# Edits to an antibody Fv against a Phycisphaerae transcriptional regulator

Target, the anaerobic benzoate catabolism transcriptional regulator of Phycisphaerae bacterium RAS1 (possibly one domain; residues not marked VH or VL belong to it): MAKKLPELQRDFGRRIRELRLRAGLTQKQLGDRCGKRYSMQRIGQVERGLTNCTLETITSLARGLRCEPIELFLFETTRSIGGVSLSDARLSDLWRALSEEKKQKLLRVLGELM

Starting Fv, numbered sequentially along each chain: VH: EVQLQESGAELMKPGASVKISCKATGYISLFAYLEWIKQRPGHSLEWIGEIELLFGETYYNEKVKGKVTFTADASSNTAYMQLSSLTSEDSAVYYCARLHGALDYWGQGTTLTVSS VL: DIELTQSPATLSVTPGDSVSLSCRASQSVLKFLHWYQQKSHESPRLLIKYATTLESGIPSRFSGSGSGTDFTLSINSVETEDFGVYFCQQDLSSPFTFGGGTKLDIK

Predicted structure:
């Protein structure tokens, strides 16, 4: 499957912004929680979809947001299953209840949708 | 069920160095962060710093700079904290704890006694 | 550094009483305030995260409220297993800091 990288970056950035705003954090506060390498300008670039994030950046963002790395990939397009939209709270509860086998299956399905 | 197993109690002399370990077992997210916390008798809890287990990134409380060094062995999911130039102020229980939302799993604590 | 001031320092109660423990931050920590219980000779245990969210496996008699600078841990109908020291902790910013603790004693 050929990936449209700019669309993926935009979806990821929108998700980061959504999670940050839900936490009540400014871009500066999130950047400070990700370590000193992430200025508010760097966070802004990520949120606008201008950055192709490394695994280290993804890990740092998950730390700053105090969530599992997988939650950063629950885009709007991946939250609709069978025509039903799920809230973040319901998705988090569902994820925590899943066995490791089911988590791996869900990740494979998400990869196919992206 | 994450479990954090710390190394055993230590009795040390002033000026020595000691290395405390924290082994994580059970499910750990791919990029786990472990926090180190100090508790002296009659005192509250004091955050020392953290280490990320896969990449070895460290963050230290400014107050312990030069006293403490963190390392990790990603293959064994074990973090280490080395304390140098020990004084009686270093006598405490030292905990490791996992950062996931909050500090949701704690080691059993390692008691360090520094006596002359 | 963000200071957390807990009050009272000690609270003596009879099992069945309801109690409230206070934690005040020197500046806003938003909702990034967590509560822990430490019984004698044990490690701390997470009770409440993000000011109000009950951790899985914690009895529903525990609850948290507040945001910003003023936070409360409430225990409805204290049980004998609840006696110990309660700490609040912030992780909005480094360094993470803890309150001085509130000791819950049997009367």

All structures and effects on binding described here came from a prediction model, not from laboratory measurement.

1. The first variant made VH Y33F and VH L99A in the starting design, which served as the initial reference. VH Tyr33 had packed against Thr59 and Arg63, and VH Leu99 against Arg66. The pair was inferior by the score, and no reliable binding mode emerged. Removing a hydroxyl and most of a leucine side chain may have left the two arginines less well supported.

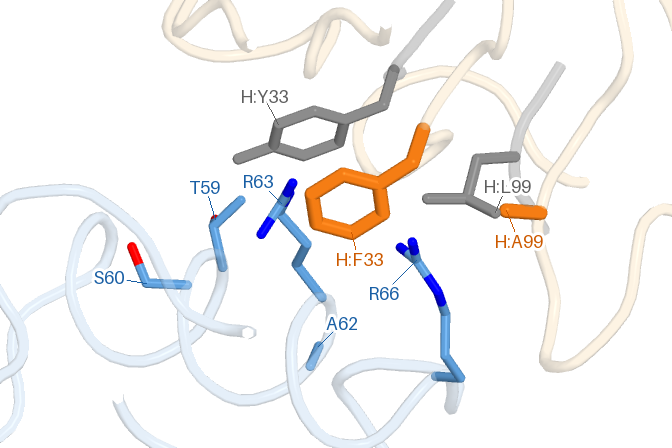
VH Y33F and L99A near Thr59, Arg63 and Arg66, with old side chains in gray, new ones in orange and target residues in blue. Here and below, any dashes link polar atoms that lie close in one sampled model; the text counts only contacts that most of the models share.

2. VL F32L replaced a ring that lay against Leu25 and Arg33. Predicted binding was essentially unchanged, and the reference was kept. The leucine only grazed those residues, but VL Asp91 gained a salt bridge to Arg33, which may have offset the lost packing.

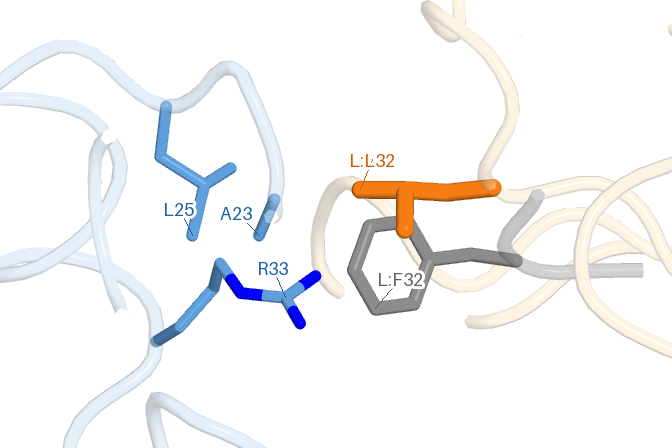
VL F32L beside Ala23, Leu25 and Arg33.

3. This variant combined VH L30G, H100G and G101Y with VL S94Q. VH Leu30 had no steady contact, VH His100 packed on Glu68, VH Gly101 brushed Arg66, and VL Ser94 brushed Arg63. The result was a predicted gain and became the reference. In a shifted pose, VH Tyr101 packed against Arg66 and Arg96 and hydrogen-bonded to Glu71, while VH Gly100 only skimmed Arg66. The VH Gly30 backbone bonded to Glu68, VL Gln94 bonded to Arg37, and VH Phe31 moved from Thr59 onto Cys67 and Glu68. The glycines may have let the loops settle closer, though no single edit could be credited.

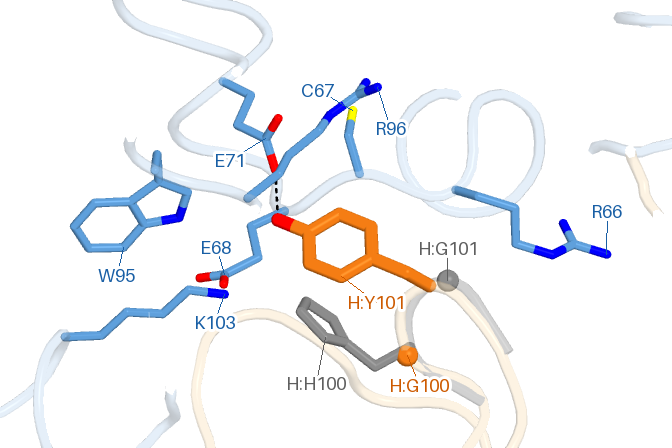
VH G101Y and H100G near Arg66, Glu68, Glu71 and Arg96, with the old binder laid onto the new pose.

4. VH Y33V, R98P and L99F were introduced with VL L92W. VH Tyr33 had packed on Arg63, VH Arg98 formed a salt bridge with Glu100, VH Leu99 packed on Arg66, and the VL Leu92 backbone bonded to Arg33. A large predicted loss followed, with no dependable placement of the Fv. Proline removed a charge and could have distorted CDR-H3, but any of the four edits might have contributed.

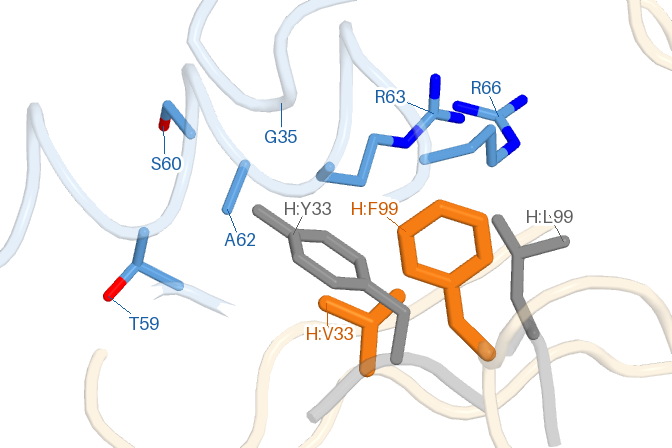
VH L99F and Y33V near Thr59, Arg63 and Arg66, laid onto the earlier pose.

5. VH E50T alone replaced the glutamate that formed a salt bridge with Arg63. The variant was expected to be a much weaker binder, and the model could not dock it with confidence. Threonine is short and neutral, so the result suggested that this charge pair anchored the interface.

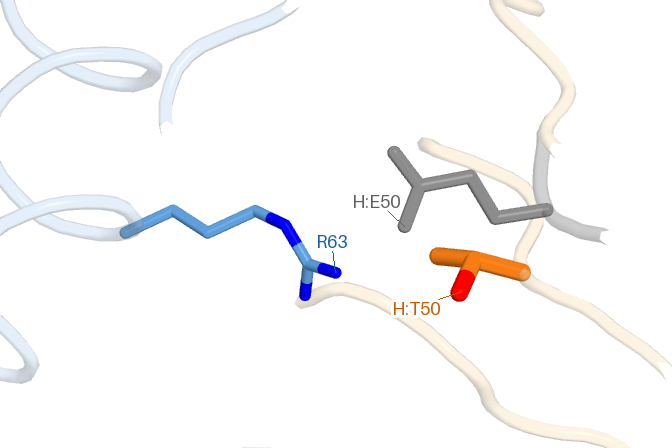
VH E50T beside Arg63.

6. VH Y101W enlarged the ring that packed on Arg66 and Arg96 and bonded to Glu71. It was inferior by the score. Tryptophan packed on Arg66 and bonded to its backbone but lost the other two partners. The pose shifted, bringing VH Tyr59 onto Lys36 and costing VH Gly30 and Phe31 their contacts around Glu68. The indole apparently could not reproduce tyrosine's pairing of a flat ring with a hydroxyl at its tip.

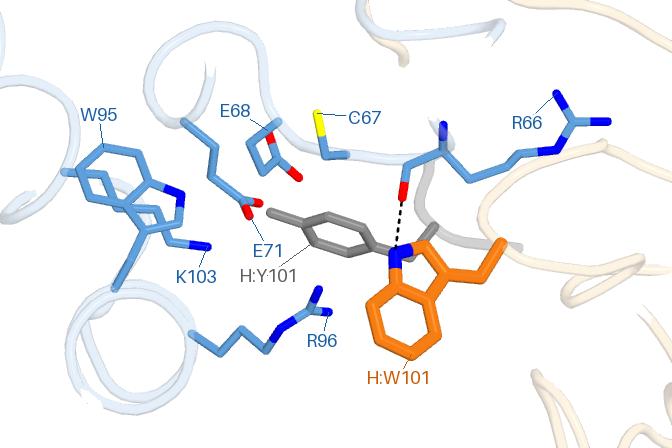
VH Y101W among Arg66, Glu71 and Arg96.

7. VH S29D altered a serine that lightly touched Glu68 and Glu100. The predicted loss was large, and the binding mode became uncertain. A carboxylate placed between two glutamates was probably repelled, showing how a marginal contact can still restrict the choice of side chain.

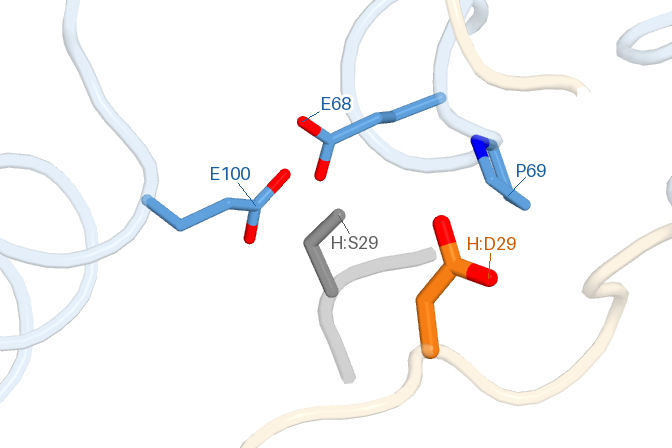
VH S29D near Glu68 and Glu100, laid onto the earlier pose.

8. VH Y33R exchanged the ring packed against Arg63 for a long, basic side chain. By the score the variant was level with the reference, which was retained. The arginine bonded to the backbone of the target's Arg33. As the pose shifted, VH Phe31 moved onto Leu55 and Thr59 and the VH Thr58 backbone bonded to Lys36. These gains seemed to balance the contacts lost at Cys67 and Glu68.

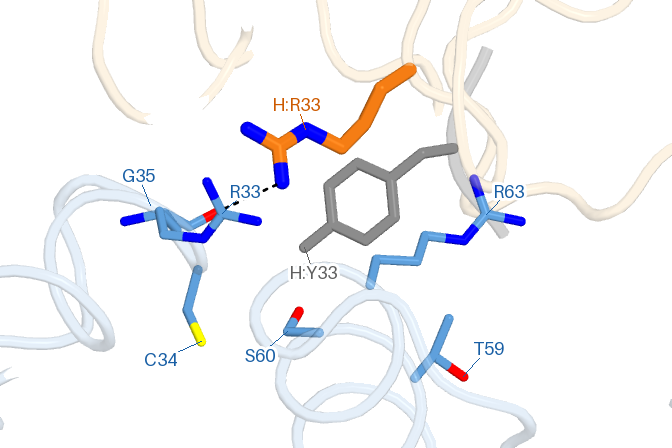
VH Y33R near the target's Arg33, Gly35 and Arg63.

9. VH Y101R again replaced the tyrosine contacting Arg66, Glu71 and Arg96. This variant was expected to be a weaker binder, even though the arginine formed a salt bridge with Glu71 and bonded to the Arg66 backbone. The pose moved, VH Phe31 packed on Thr59 and Pro69, and the VH Gly30 bond to Glu68 and VH Glu52 packing on Thr59 disappeared. The charge pair apparently did not make up for the ring's packing against two arginines.

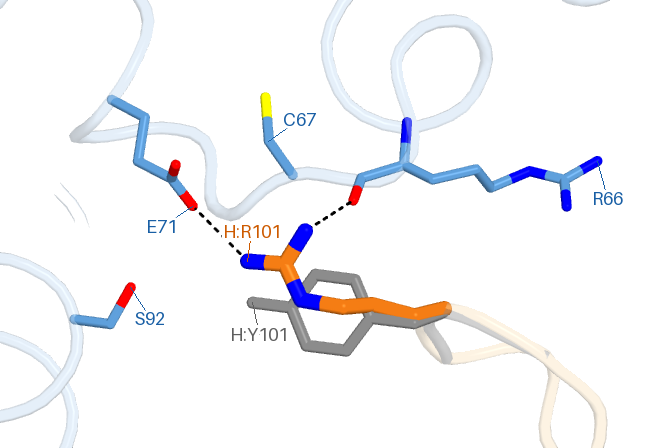
VH Y101R near Arg66 and Glu71, with the old binder laid onto the new pose.

10. VH F31L and VL F32Y changed two phenylalanines, the first resting on Cys67 and Glu68 and the second on Ala23, Leu25 and Arg33. The variant was far inferior by the score and yielded no trustworthy complex. Lost ring surface in VH or a hydroxyl crowding a largely nonpolar patch in VL could have been responsible; the two were not separated.

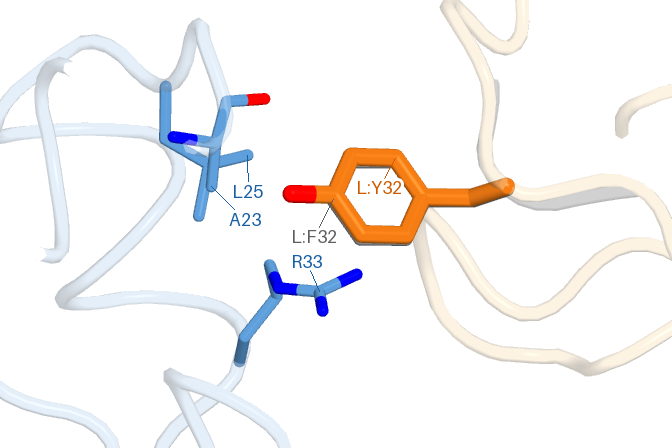
VL F32Y beside Ala23, Leu25 and Arg33, laid onto the earlier pose.

11. VH Y101S was paired with VL F96W. The tyrosine had engaged Arg66, Glu71 and Arg96, whereas the phenylalanine only grazed Arg63 and Arg66. Together they gave a predicted loss. VL Trp96 packed on Arg33 and Arg63, but VH Ser101 made only slight contact with Arg66. The shifted pose added a VL Asp91 salt bridge to Arg33 while breaking the backbone bonds of VH Gly30 and VL Leu92. Serine was probably too short to replace tyrosine, although the VL edit confounded the comparison.

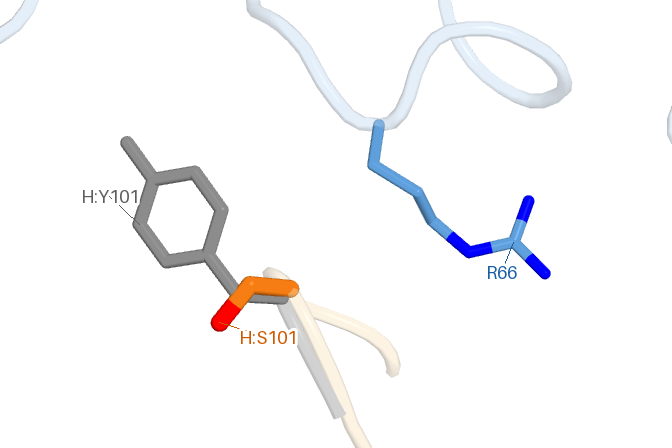
VH Y101S near Arg66, with the old binder laid onto the new pose.

12. This variant carried VH F31W, Y33R, E50Q and Y59F. In the reference, VH Phe31 lay on Cys67 and Glu68, VH Tyr33 packed on Arg63, VH Glu50 paired with that arginine, and VH Tyr59 brushed Arg37. A weaker binder was predicted. In a new pose, VH Trp31 packed on Thr59, Pro69, Trp95 and Leu107, and VH Phe59 on Gly35 and Lys36. However, VH Gln50 made no steady contact, VH Arg33 sat close to the like-charged Arg63, and VH Tyr101 lost its bond to Glu71. Poorer charge matching around Arg63 plausibly outweighed the added packing.

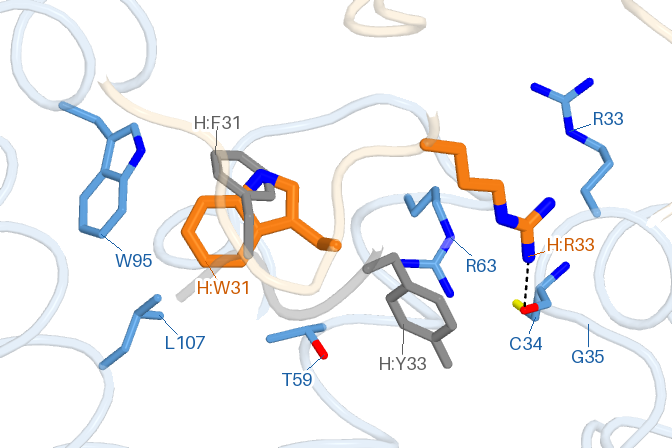
VH F31W and Y33R near Thr59, Arg63, Trp95 and Leu107.

13. VH E50N, E57D and G100A were combined with VL L30A. VH Glu50 had supplied the Arg63 salt bridge, VH Glu57 sat near the like-charged Glu56, VH Gly100 skimmed Arg66, and VL Leu30 skimmed Gly24 and Leu25. The outcome was a large predicted loss without a credible binding mode. Given variant 5, removal of the salt bridge could have sufficed, though the other edits were not tested separately.

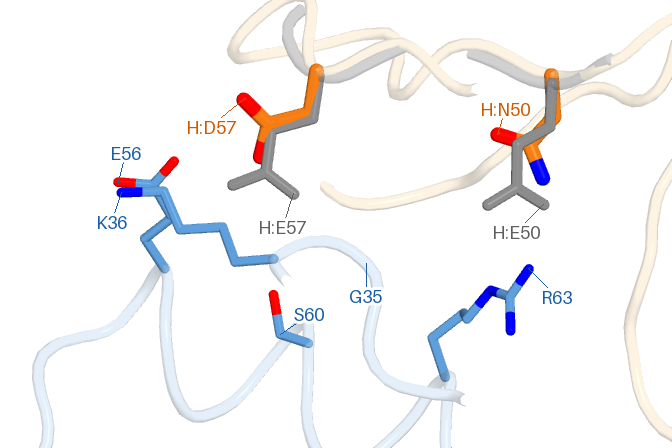
VH E57D and E50N near Glu56 and Arg63, laid onto the earlier pose.

14. VH E57Q neutralized the glutamate next to Glu56 with little change in size. The variant was superior by the score and became the reference. VH Gln57 packed against Gly35, and VH Phe55 gained contact with Leu55. Relief of repulsion probably allowed CDR-H2 to sit more comfortably against the target.

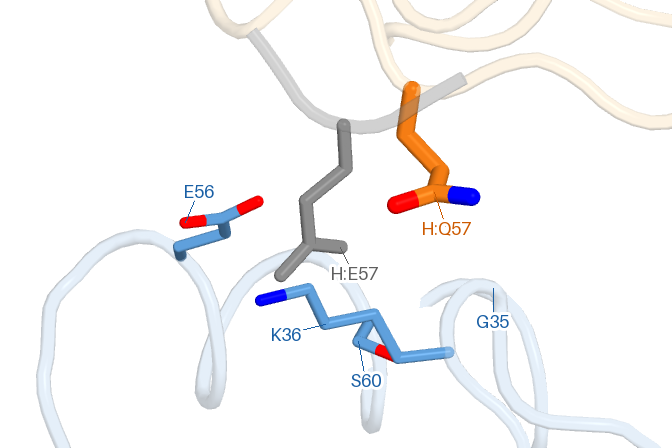
VH E57Q near Gly35, Lys36 and Glu56.

15. VH Q57R put a positive charge in place of the glutamine resting on Gly35. Relative to the new reference, it was expected to be a weaker binder. The arginine kept the Gly35 contact, formed a salt bridge with Glu56 and bonded to Ser60, yet packing was lost between VH Glu52 and Thr59 and between VH Tyr101 and Glu71. Accommodating the longer side chain may have cost more elsewhere than it gained locally.

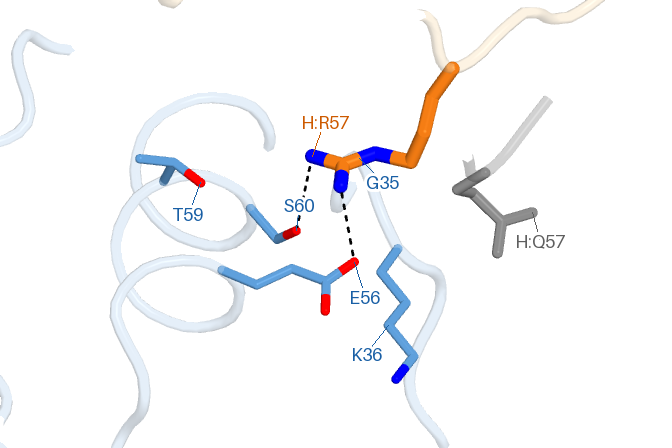
VH Q57R near Gly35, Glu56 and Ser60.

16. VH A32S accompanied VL K31R. The alanine had grazed Thr59, while the lysine packed on Ala23 and bonded to the Arg22 backbone. This pair produced a predicted gain and was adopted as the reference. VH Ser32 still only grazed Thr59, and VL Arg31 had no steady contact, so the edited residues' own contacts did not explain the result. An indirect adjustment of CDR-H1 was possible: VH Ile28 gained a backbone bond to Glu100 and packing on Leu107, and VH Ser29 settled against Glu68.

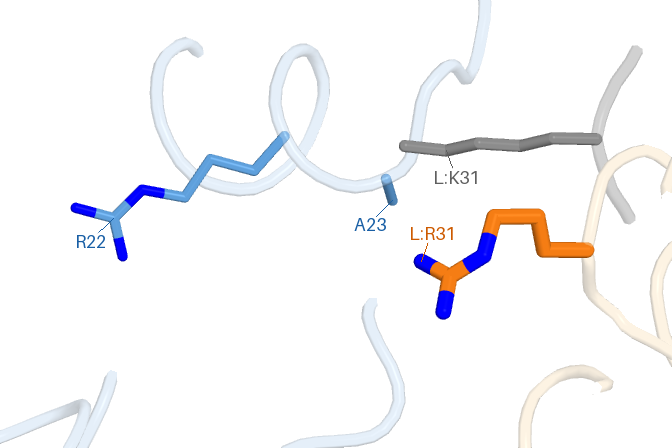
VL K31R near Arg22 and Ala23.

17. VH Y33F was combined with VL F96L. The tyrosine had packed on Gly35 and Arg63, and the phenylalanine on Arg63. The variant proved inferior by the score. VH Phe33 kept both contacts, but VL Leu96 left Arg63 and only brushed Arg66. VH Tyr27 gained Gln104, while VH Val2, Gly26 and Ile28 lost contacts with Glu100 or Gln104. Thinner aromatic cover of Arg63 or the missing hydroxyl could have been the cause.

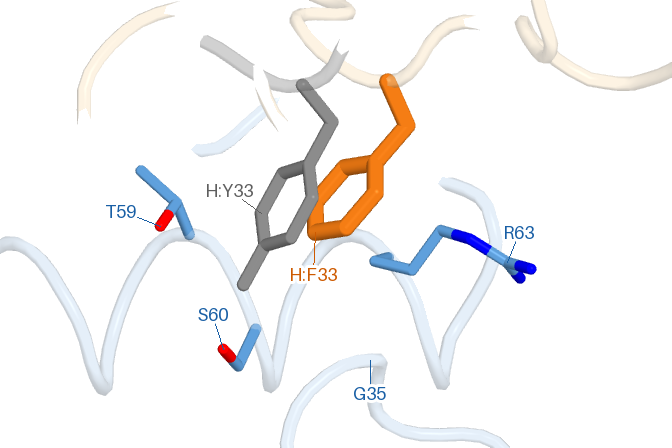
VH Y33F near Gly35, Thr59 and Arg63.

18. VH S29K, G30Y, F31Y and Y105R were made together. VH Ser29 had packed on Glu68 and bonded to Glu100, the VH Gly30 backbone bonded to Glu68, VH Phe31 lay on Cys67 and Glu68, and VH Tyr105 on Glu100. The set gave a predicted loss. Neither new basic residue found a steady partner, VH Tyr30 only skimmed Thr59, and VH Tyr31 packed on Pro69. VH Val2, Gly26 and Tyr27 also lost contacts with Glu100 or Gln104. Bulkier side chains probably spoiled the close fit of CDR-H1.

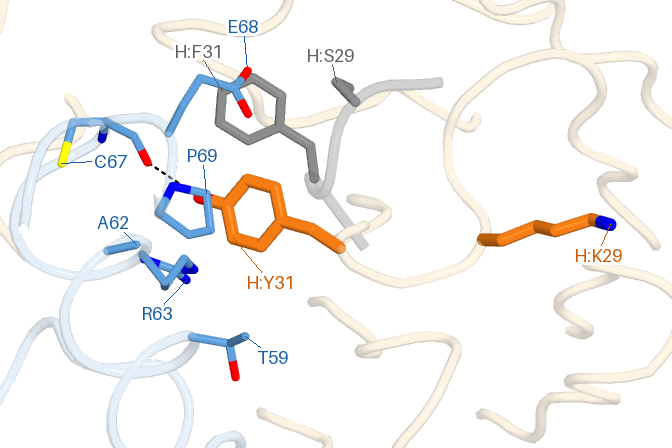
VH F31Y and S29K near Cys67, Glu68 and Pro69, with the old binder laid onto the new pose.

Variant 16 was the best design overall, with a confidently modelled interface, and was expected to be a much stronger binder than the starting Fv. It carried VH L30G, A32S, E57Q, H100G and G101Y, together with VL K31R and S94Q.

Final sequence: VH: EVQLQESGAELMKPGASVKISCKATGYISGFSYLEWIKQRPGHSLEWIGEIELLFGQTYYNEKVKGKVTFTADASSNTAYMQLSSLTSEDSAVYYCARLGYALDYWGQGTTLTVSS VL: DIELTQSPATLSVTPGDSVSLSCRASQSVLRFLHWYQQKSHESPRLLIKYATTLESGIPSRFSGSGSGTDFTLSINSVETEDFGVYFCQQDLSQPFTFGGGTKLDIK

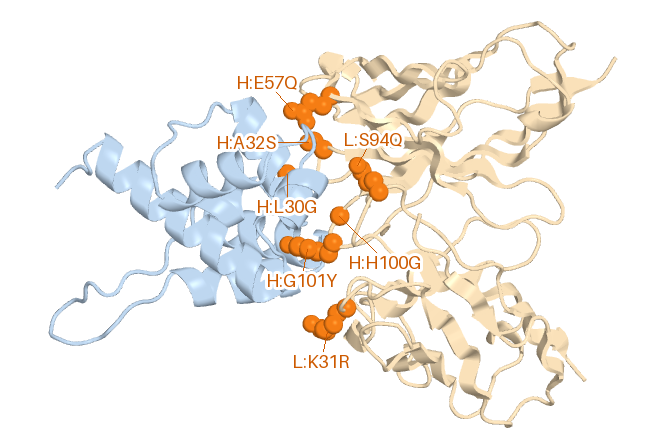
The final complex, with the target in pale blue, the binder in pale orange and side chains that differ from the start as orange spheres.

Overall, the predictions favored a binder that met the target's arginines with acidic partners and close packing. The clearest preferences were VH Glu50 opposite Arg63, and VH Tyr101 lying against Arg66 and Arg96 while bonding to Glu71. VH Tyr33, VH Leu99 and VL Phe96 also covered Arg63, VL Asp91 paired with Arg66, and the VL Asp91 and Leu92 backbones held Arg33. There was some latitude at VH 33, where arginine alone was tolerated, and at VL 32, where leucine was tolerated in the starting design.

At the acidic patches, the predictions mostly favored neutral side chains. Glutamine at VH 57 outperformed both glutamate and arginine beside Glu56. Small residues at VH 29 and 30, flanked by VH Ile28 and Phe31, fitted along Glu68 and Glu100, and VH Arg98 supplied a salt bridge to the latter. The changes to avoid were removing the charge at VH 50, replacing VH Tyr101, placing an acid at VH 29 or 57, and probably crowding CDR-H1. A new salt bridge or larger ring brought no predicted benefit when it displaced established contacts.